Designing a minibinder against a Clostridiaceae ferredoxin

The target is ferredoxin from Clostridiaceae: MKLSIEIANMKTNKDINNVKYAITVKEGILACEVKEKRVVSIVFDNYSLTKDDIIDAIEENGYIVTNVL

The starting binder is: SEKEIEKKLEKYFREALSRLLEEMGLEEEEAEEIFEKLFFSTIDSFRDTAEKDDIEEEELLRAFYQRFVRRARNLARRRKAEEEEEEEEEEEQ

The predicted pose of the binder on its target:
């Protein structure tokens, strides 16, 4: 399953690494790539993870989800 | 102003819970408990974000509203599932 998330306060390389780490430590993440315009694209196994699990992880690390594409 | 934004958020959160109450058949006490669990922590996160980041008011309001609705719905689902399990156990005894 694919998910693209826009994050308003992901600005620096440190932010990018923090967001990628928060996502990729979860079981069921198959791919995670940050794109231009501060968007993270995630491929995940929907049987073990939900979109809400991924969004919650991003938010718990202090990042602001503004759109799910 | 920050206080005006927080007042808007409280209004929006109460409207969202009113809709969840109708949609999911929540009791008023359950809705109030959900509000109490989520409101202050959400407002604290909003304050921390507004202090540290330069994000537009409308974008920030929408982000925190969506966060509250998502978490409130998930909490309501969990409580309903727990209540159904308890009722089934009592009936089996």
């Amino acid at each position: 399953m694919k998910l693209s998330i826009e994050i308003a306060n992901m600005k620096t390389n440190k932010d990018i690494n923090n967001v990628k780490y928060a996502i990729t430590v979860k079981e069921g993440i198959l791919a995670c790539e940050v794109k231009e315009k501060r968007v993270v694209s995630i491929v995940f196994d929907n049987y073990s993870l939900t979109k809400d699990d991924i969004i919650d992880a991003i938010e718990e690390n202090g990042y602001i989800v503004t759109n799910v594409l | 102003s920050e206080k005006e934004i927080e007042k808007k958020l409280e209004k929006y959160f109460r409207e969202a819970l009113s809709r969840l109450l109708e949609e999911m058949g929540l009791e008023e006490e359950e809705a109030e408990e959900i509000f109490e669990k989520l409101f202050f922590s959400t407002i604290d996160s909003f304050r921390d974000t507004a202090e540290k980041d330069d994000i537009e008011e409308e974008e920030l309001l929408r982000a925190f509203y969506q966060r509250f609705v998502r978490r409130a719905r998930n909490l309501a689902r969990r409580r309903k599932a727990e209540e159904e399990e308890e009722e089934e156990e009592e009936e089996e005894q």

All structures and binding effects described here are computed, not measured.

The first step makes the binder substitutions Phe64Lys, Arg70Ala and Arg71His, all in helix 3. Phe64 rests against the target's Ile64. Both arginines form salt bridges with the target's Asp56 and Glu59, and Arg70 also lies against its Asp52 and Ile55. Is this likely to harm binding? Yes, severely, and no reliable complex is predicted. Removing positive charge from an acidic surface while placing it beside a hydrophobic residue probably costs on both fronts. The starting design remains the current lead.

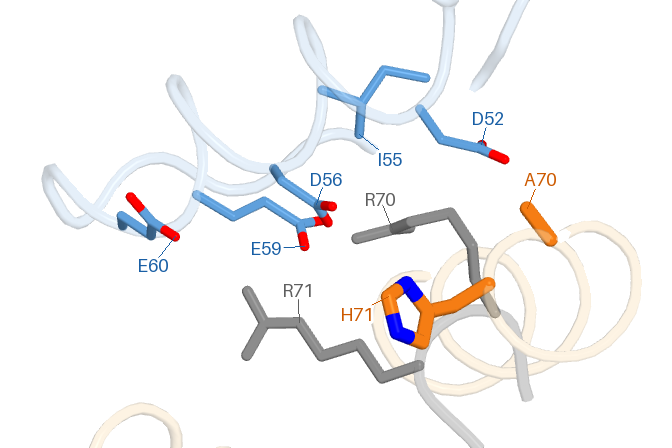
Arg70Ala and Arg71His near the target's Asp52, Asp56 and Glu59, with old side chains gray, new ones orange and target residues blue. Here and below, any dashes link polar atoms that lie close in one sampled model; some don't hold up in repeat predictions, and the text doesn't count them.

Next come Asp53Leu, Asp54Arg, Ala63Leu and Arg71Lys. In the binder's loop, Asp53 hydrogen-bonds to the target's Asn9 and Asp54 grazes its Lys11. Ala63 brushes the target's Ile64 and Val65, while Arg71 pairs with the acids. Is the result a worse binder than the current lead? Yes, it is predicted to be far worse, with no dependable placement. Lysine keeps the charge, but leucine cannot make the side-chain hydrogen bond, and Arg54 may repel Lys11.

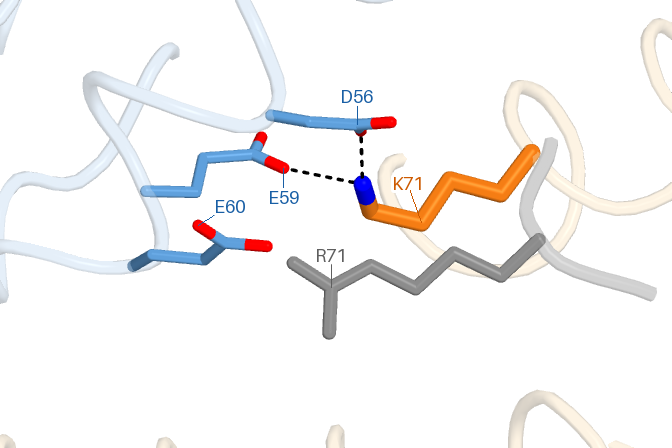
Arg71Lys beside the target's Asp56, Glu59 and Glu60.

Another step combines Ile55Leu, Arg70Lys and Arg71Lys, replacing the loop residue that touches the target's Ala8 and Ile64 along with both salt-bridging arginines. Suppose we say this would impair recognition. Is that true? True, predicted recognition falls sharply and the docking becomes uncertain. Charge is preserved, so arginine's reach and broad hydrogen-bonding tip may matter, although the reshaped residue 55 could also contribute.

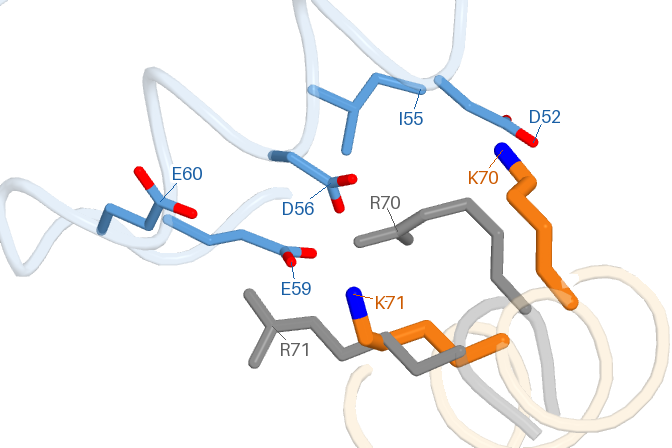
Arg70Lys and Arg71Lys, overlaid on the earlier pose, near the target's Asp56 and Glu59.

Now take Glu59Thr, Arg67Pro and Arg71Val. The binder's Glu59 touches the target's Thr66, while Arg67, like Arg71, pairs with the target's Glu59. Are these likely to hurt binding? Yes, badly, and the prediction settles on no clear complex. Neither proline nor valine can form a salt bridge, and proline probably disrupts helix 3 as well.

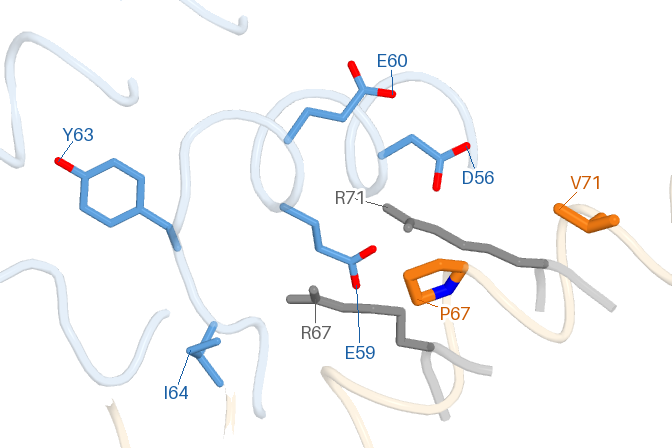
Arg67Pro and Arg71Val, overlaid on the earlier pose, near the target's Asp56 and Glu59.

Gln66Ile, Arg67Glu and Arg71Glu replace a glutamine that skims the target's Thr66 and reverse the charges of two arginines facing its acidic helix. Does this variant bind less well than the current lead? Yes, much less well by prediction, with no trustworthy pose. The new glutamates would be expected to repel the target's Asp56 and Glu59.

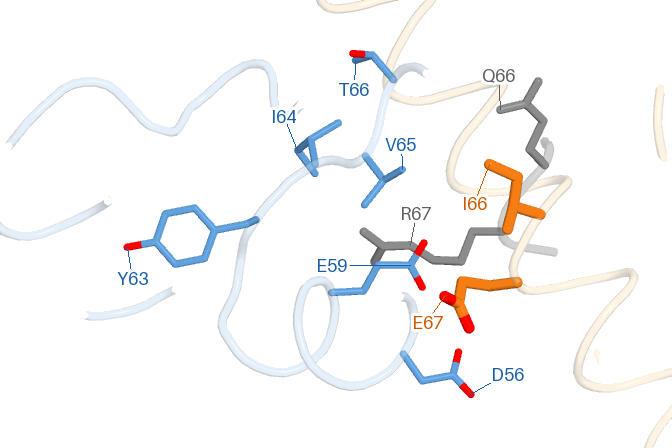
Gln66Ile and Arg67Glu, overlaid on the earlier pose, near the target's Glu59 and Thr66.

Consider Ser18Ala, Glu59Thr, Glu90Arg and Glu91Asp. Of these binder residues, only Glu59 has a steady contact, with the target's Thr66. Would it be true to say that recognition suffers? Not true, predicted recognition improves. Thr59 only grazes Thr66 and the other three still make no lasting contact, so the contacts do not explain the gain. A less negative binder may suit this acidic site. All four substitutions carry forward into the new current lead.

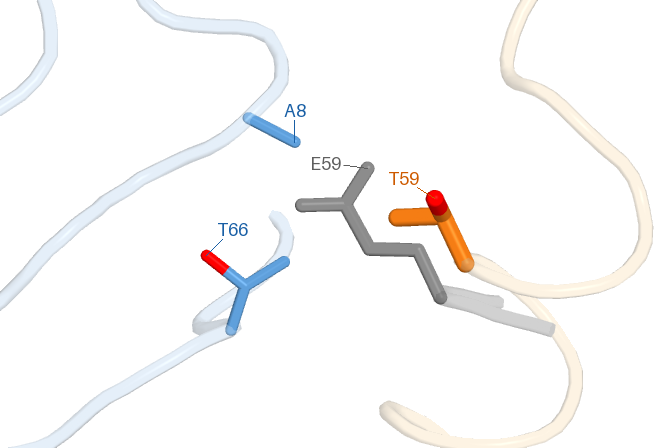
Glu59Thr beside the target's Ala8 and Thr66.

The following step makes Ile55Arg, Arg67Ser, Arg70Asn and Asn74Thr. In the current lead, the binder's Ile55 rests on the target's Asn9 and Ile64, and Arg67 pairs with the target's Glu59. Arg70 now bridges to the target's Asp52 as well as Asp56 and Glu59, and Asn74 hydrogen-bonds to that same Asp52. Is harm to binding likely? Yes, a large loss is predicted, without a credible complex. Short, neutral side chains probably cannot replace the arginines, and the loop gives up a hydrophobic contact too.

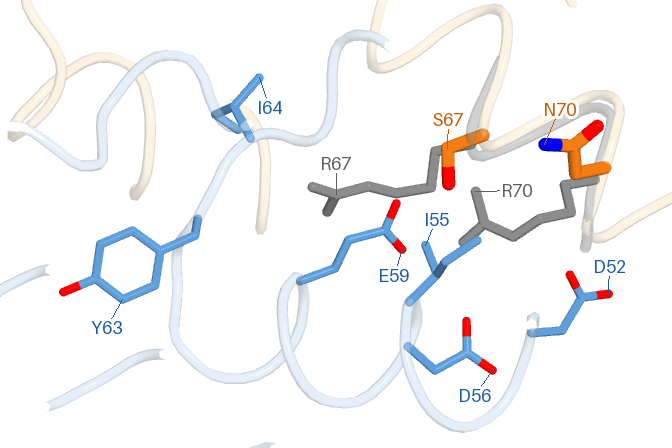
Arg70Asn and Arg67Ser, overlaid on the earlier pose, near the target's Asp52, Asp56 and Glu59.

With Asp54Ala, Ile55Ser and Arg70Met, the binder changes its light touch on the target's Lys11, its packing on Asn9 and Ile64, and its central arginine. Is it now a worse binder than the current lead? Yes, far worse in the model, which cannot place it reliably. Methionine offers length without charge, and serine offers little packing surface, so either could contribute.

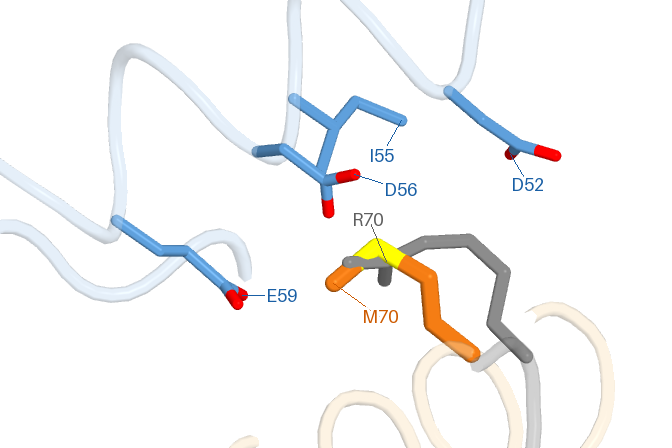
Arg70Met beside the target's Asp52, Ile55, Asp56 and Glu59.

Then come Asp53Asn, Phe64Met, Arg67Ala and Arg70Met, at positions that meet the target's Asn9, Ile64 and acidic helix. Does the claim that they impair recognition hold? It does, as predicted recognition drops steeply and no firm pose emerges. Asparagine can still hydrogen-bond and Met64 is still hydrophobic, which makes the missing arginine charges the likelier cause.

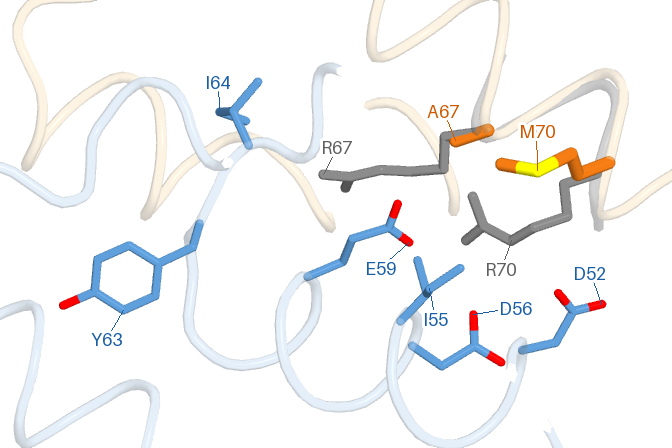
Arg70Met and Arg67Ala, overlaid on the earlier pose, near the target's Asp56 and Glu59.

Asp53Asn returns with Arg70Gln and Arg71Met, altering the partner of the target's Asn9 and both partners of its Asp56. Is this likely to be damaging? Yes, predicted binding is much poorer and the arrangement is unresolved. Glutamine can donate hydrogen bonds, but that probably does not make up for the lost salt bridges.

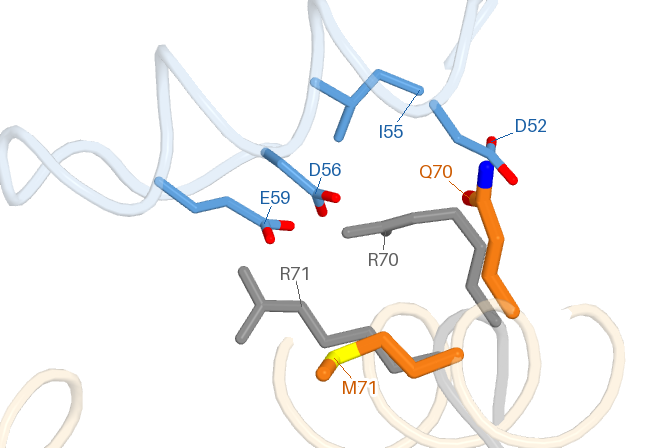
Arg70Gln and Arg71Met, overlaid on the earlier pose, near the target's Asp56 and Glu59.

Asp53Leu, Ala63Phe, Arg70Ile and Arg71Phe put larger or less polar groups at positions facing the target's Asn9, Ile64, Val65 and acidic helix. Does the binder fall behind the current lead? Yes, far behind in predicted binding, with no convincing complex. Covering carboxylates with hydrophobic groups would strip away water without supplying a partner, and Phe63 may crowd the interface.

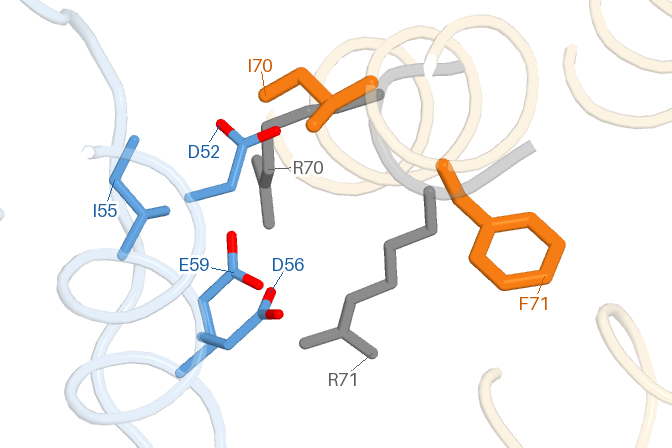
Arg70Ile and Arg71Phe, overlaid on the earlier pose, near the target's Asp52, Ile55, Asp56 and Glu59.

Now try Asp53Asn, Asp54Glu, Ala63His and Arg70Asp. The first three sites lie by the target's Asn9, Lys11 and Ile64, and Arg70 sits among its acids. Is it true that recognition would be impaired? True, and greatly so in the prediction, which yields no secure pose. Asp70 probably turns attraction into repulsion, though the other substitutions may add to the loss.

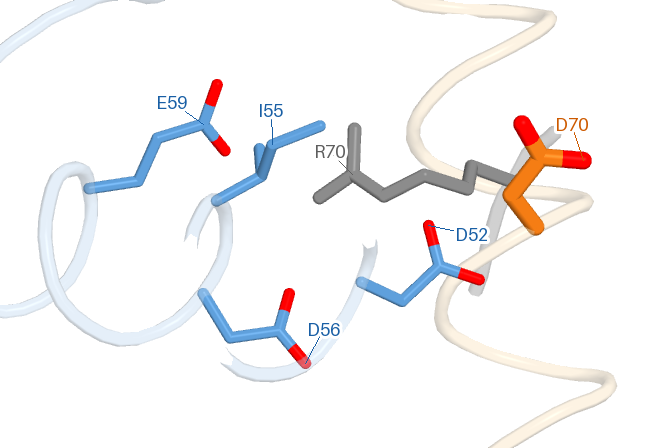
Arg70Asp beside the target's Asp52, Asp56 and Glu59.

Phe64Leu, Gln66Ser, Arg71Phe and Asn74Lys change the residues that meet, respectively, the target's Ile64, Thr66, the Asp56 and Glu59 pair, and Asp52. Is binding likely to suffer? Yes, heavily, and the modelled placement is unreliable. Lys74 could in principle pair with Asp52, but any such benefit apparently fails to offset the other changes, including the loss of Arg71.

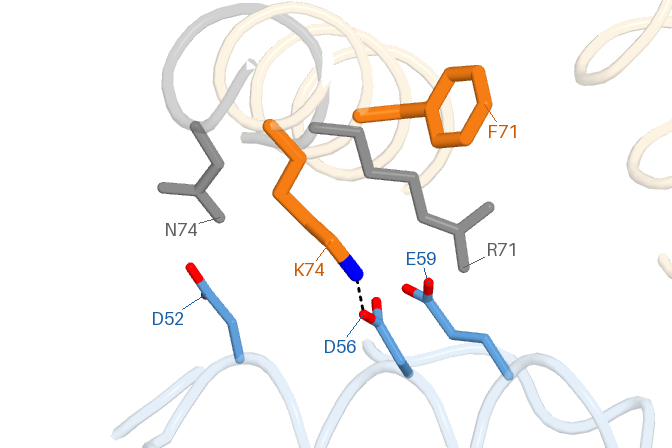
Asn74Lys and Arg71Phe near the target's Asp52, Asp56 and Glu59.

Next are Glu30Ser, Thr49Gly and Asp53Tyr. Glu30 has no steady target contact, Thr49 in helix 2 leans on the target's Ile64, and Asp53 touches and hydrogen-bonds to its Asn9. Is this a worse binder than the current lead? No, it is predicted to bind better. Tyr53 keeps both interactions with Asn9 and also reaches Ile64, which Gly49 now only brushes. Ser30 stays clear of the target.

Nearby contacts shift too. The binder's Ile55 leaves the target's Asn9 and Ile64 for Ala8, Thr59 settles against the target's Thr66, and Leu60 meets its Ile64. Tyrosine's combination of a ring and a hydroxyl plausibly suits this mixed surface, and the smaller Gly49 may make room, but neither is tested alone. All three substitutions join the current lead.

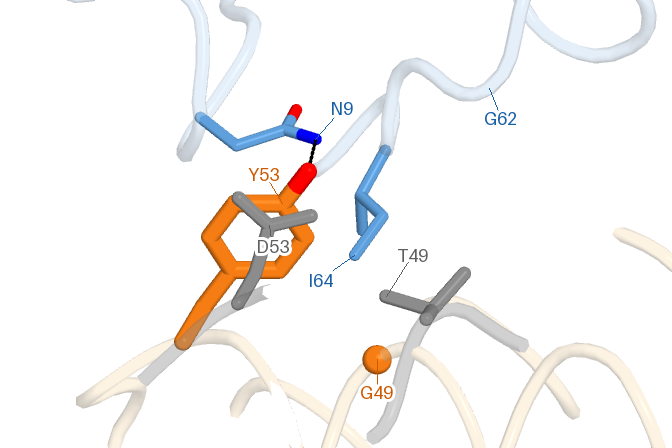
Asp53Tyr and Thr49Gly near the target's Asn9, Gly62 and Ile64.

Leu60Ile, Arg67Leu and Arg70Ile follow. Leu60 lies against the target's Ile64, both arginines pair with its acids, and Arg67 now also hydrogen-bonds to the backbone of the target's Tyr63. Would we be correct to expect impaired recognition? Yes, the predicted decline is large and no pose can be trusted. Hydrocarbon side chains can make neither the salt bridges nor the backbone hydrogen bond, which is the likely problem.

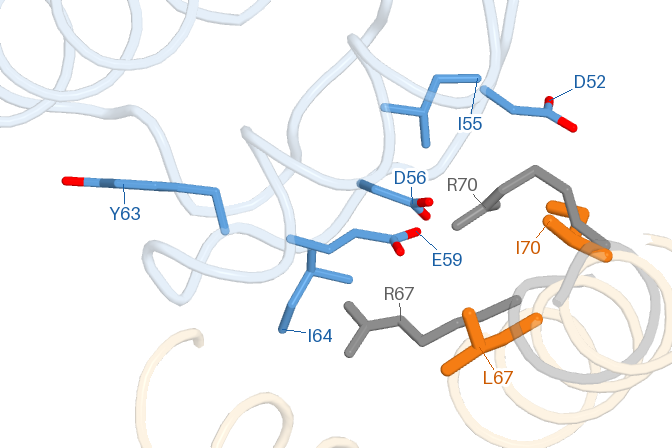
Arg70Ile and Arg67Leu, overlaid on the earlier pose, near the target's Asp56, Glu59 and Tyr63.

Ile55Arg, Leu60His, Arg70Gln and Arg71Ala replace the residues touching the target's Ala8 and Ile64 and those paired with its Asp56 and Glu59. Is this likely to harm binding? Yes, the prediction is far poorer and gives no well-defined complex. The hydrophobic contacts and salt bridges probably weaken together, and an arginine in the loop is poorly placed to stand in for those in helix 3.

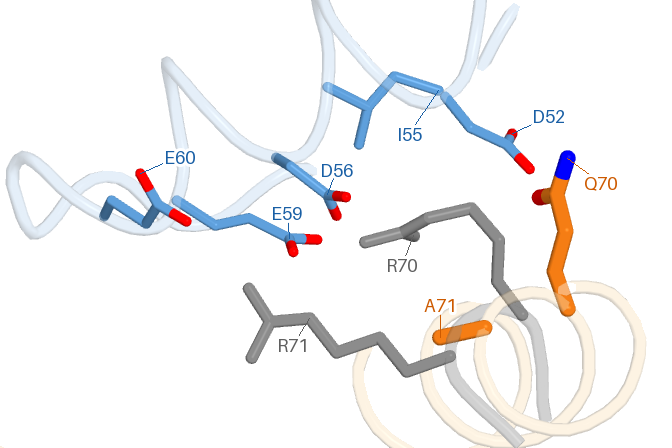
Arg70Gln and Arg71Ala, overlaid on the earlier pose, near the target's Asp52, Asp56 and Glu59.

The best design overall therefore carries Ser18Ala, Glu30Ser, Thr49Gly, Asp53Tyr, Glu59Thr, Glu90Arg and Glu91Asp. It is predicted to bind far better than the start, with a confidently modelled interface. Its sequence is: SEKEIEKKLEKYFREALARLLEEMGLEEESAEEIFEKLFFSTIDSFRDGAEKYDIEEETLLRAFYQRFVRRARNLARRRKAEEEEEEEERDEQ

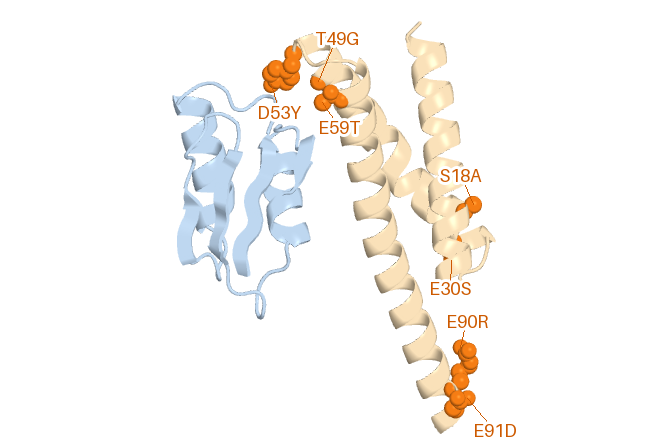
The final complex, with the target pale blue, the binder pale orange and side chains that differ from the start as orange spheres.

The predictions favor a binder that presents Arg67, Arg70 and Arg71 to the target's acidic helix around Asp56 and Glu59, with Asn74 hydrogen-bonding to the target's Asp52. Beside this charged patch, they favor hydrophobic packing by the binder's Leu60 and Phe64 on the target's Ile64, and by its Ile55 on the target's Ala8. Tyrosine at binder position 53 serves both the target's Asn9 and Ile64, alongside a small residue at 49, while Thr59 meets the target's Thr66.

What the predictions disfavor is replacing those arginines with neutral or acidic residues, or even trading Arg70 and Arg71 for lysine. Every step that alters any of the three loses its well-defined complex, although each includes other substitutions, so no single arginine is proven essential. The predicted gains come from leaving this cluster intact and making changes elsewhere.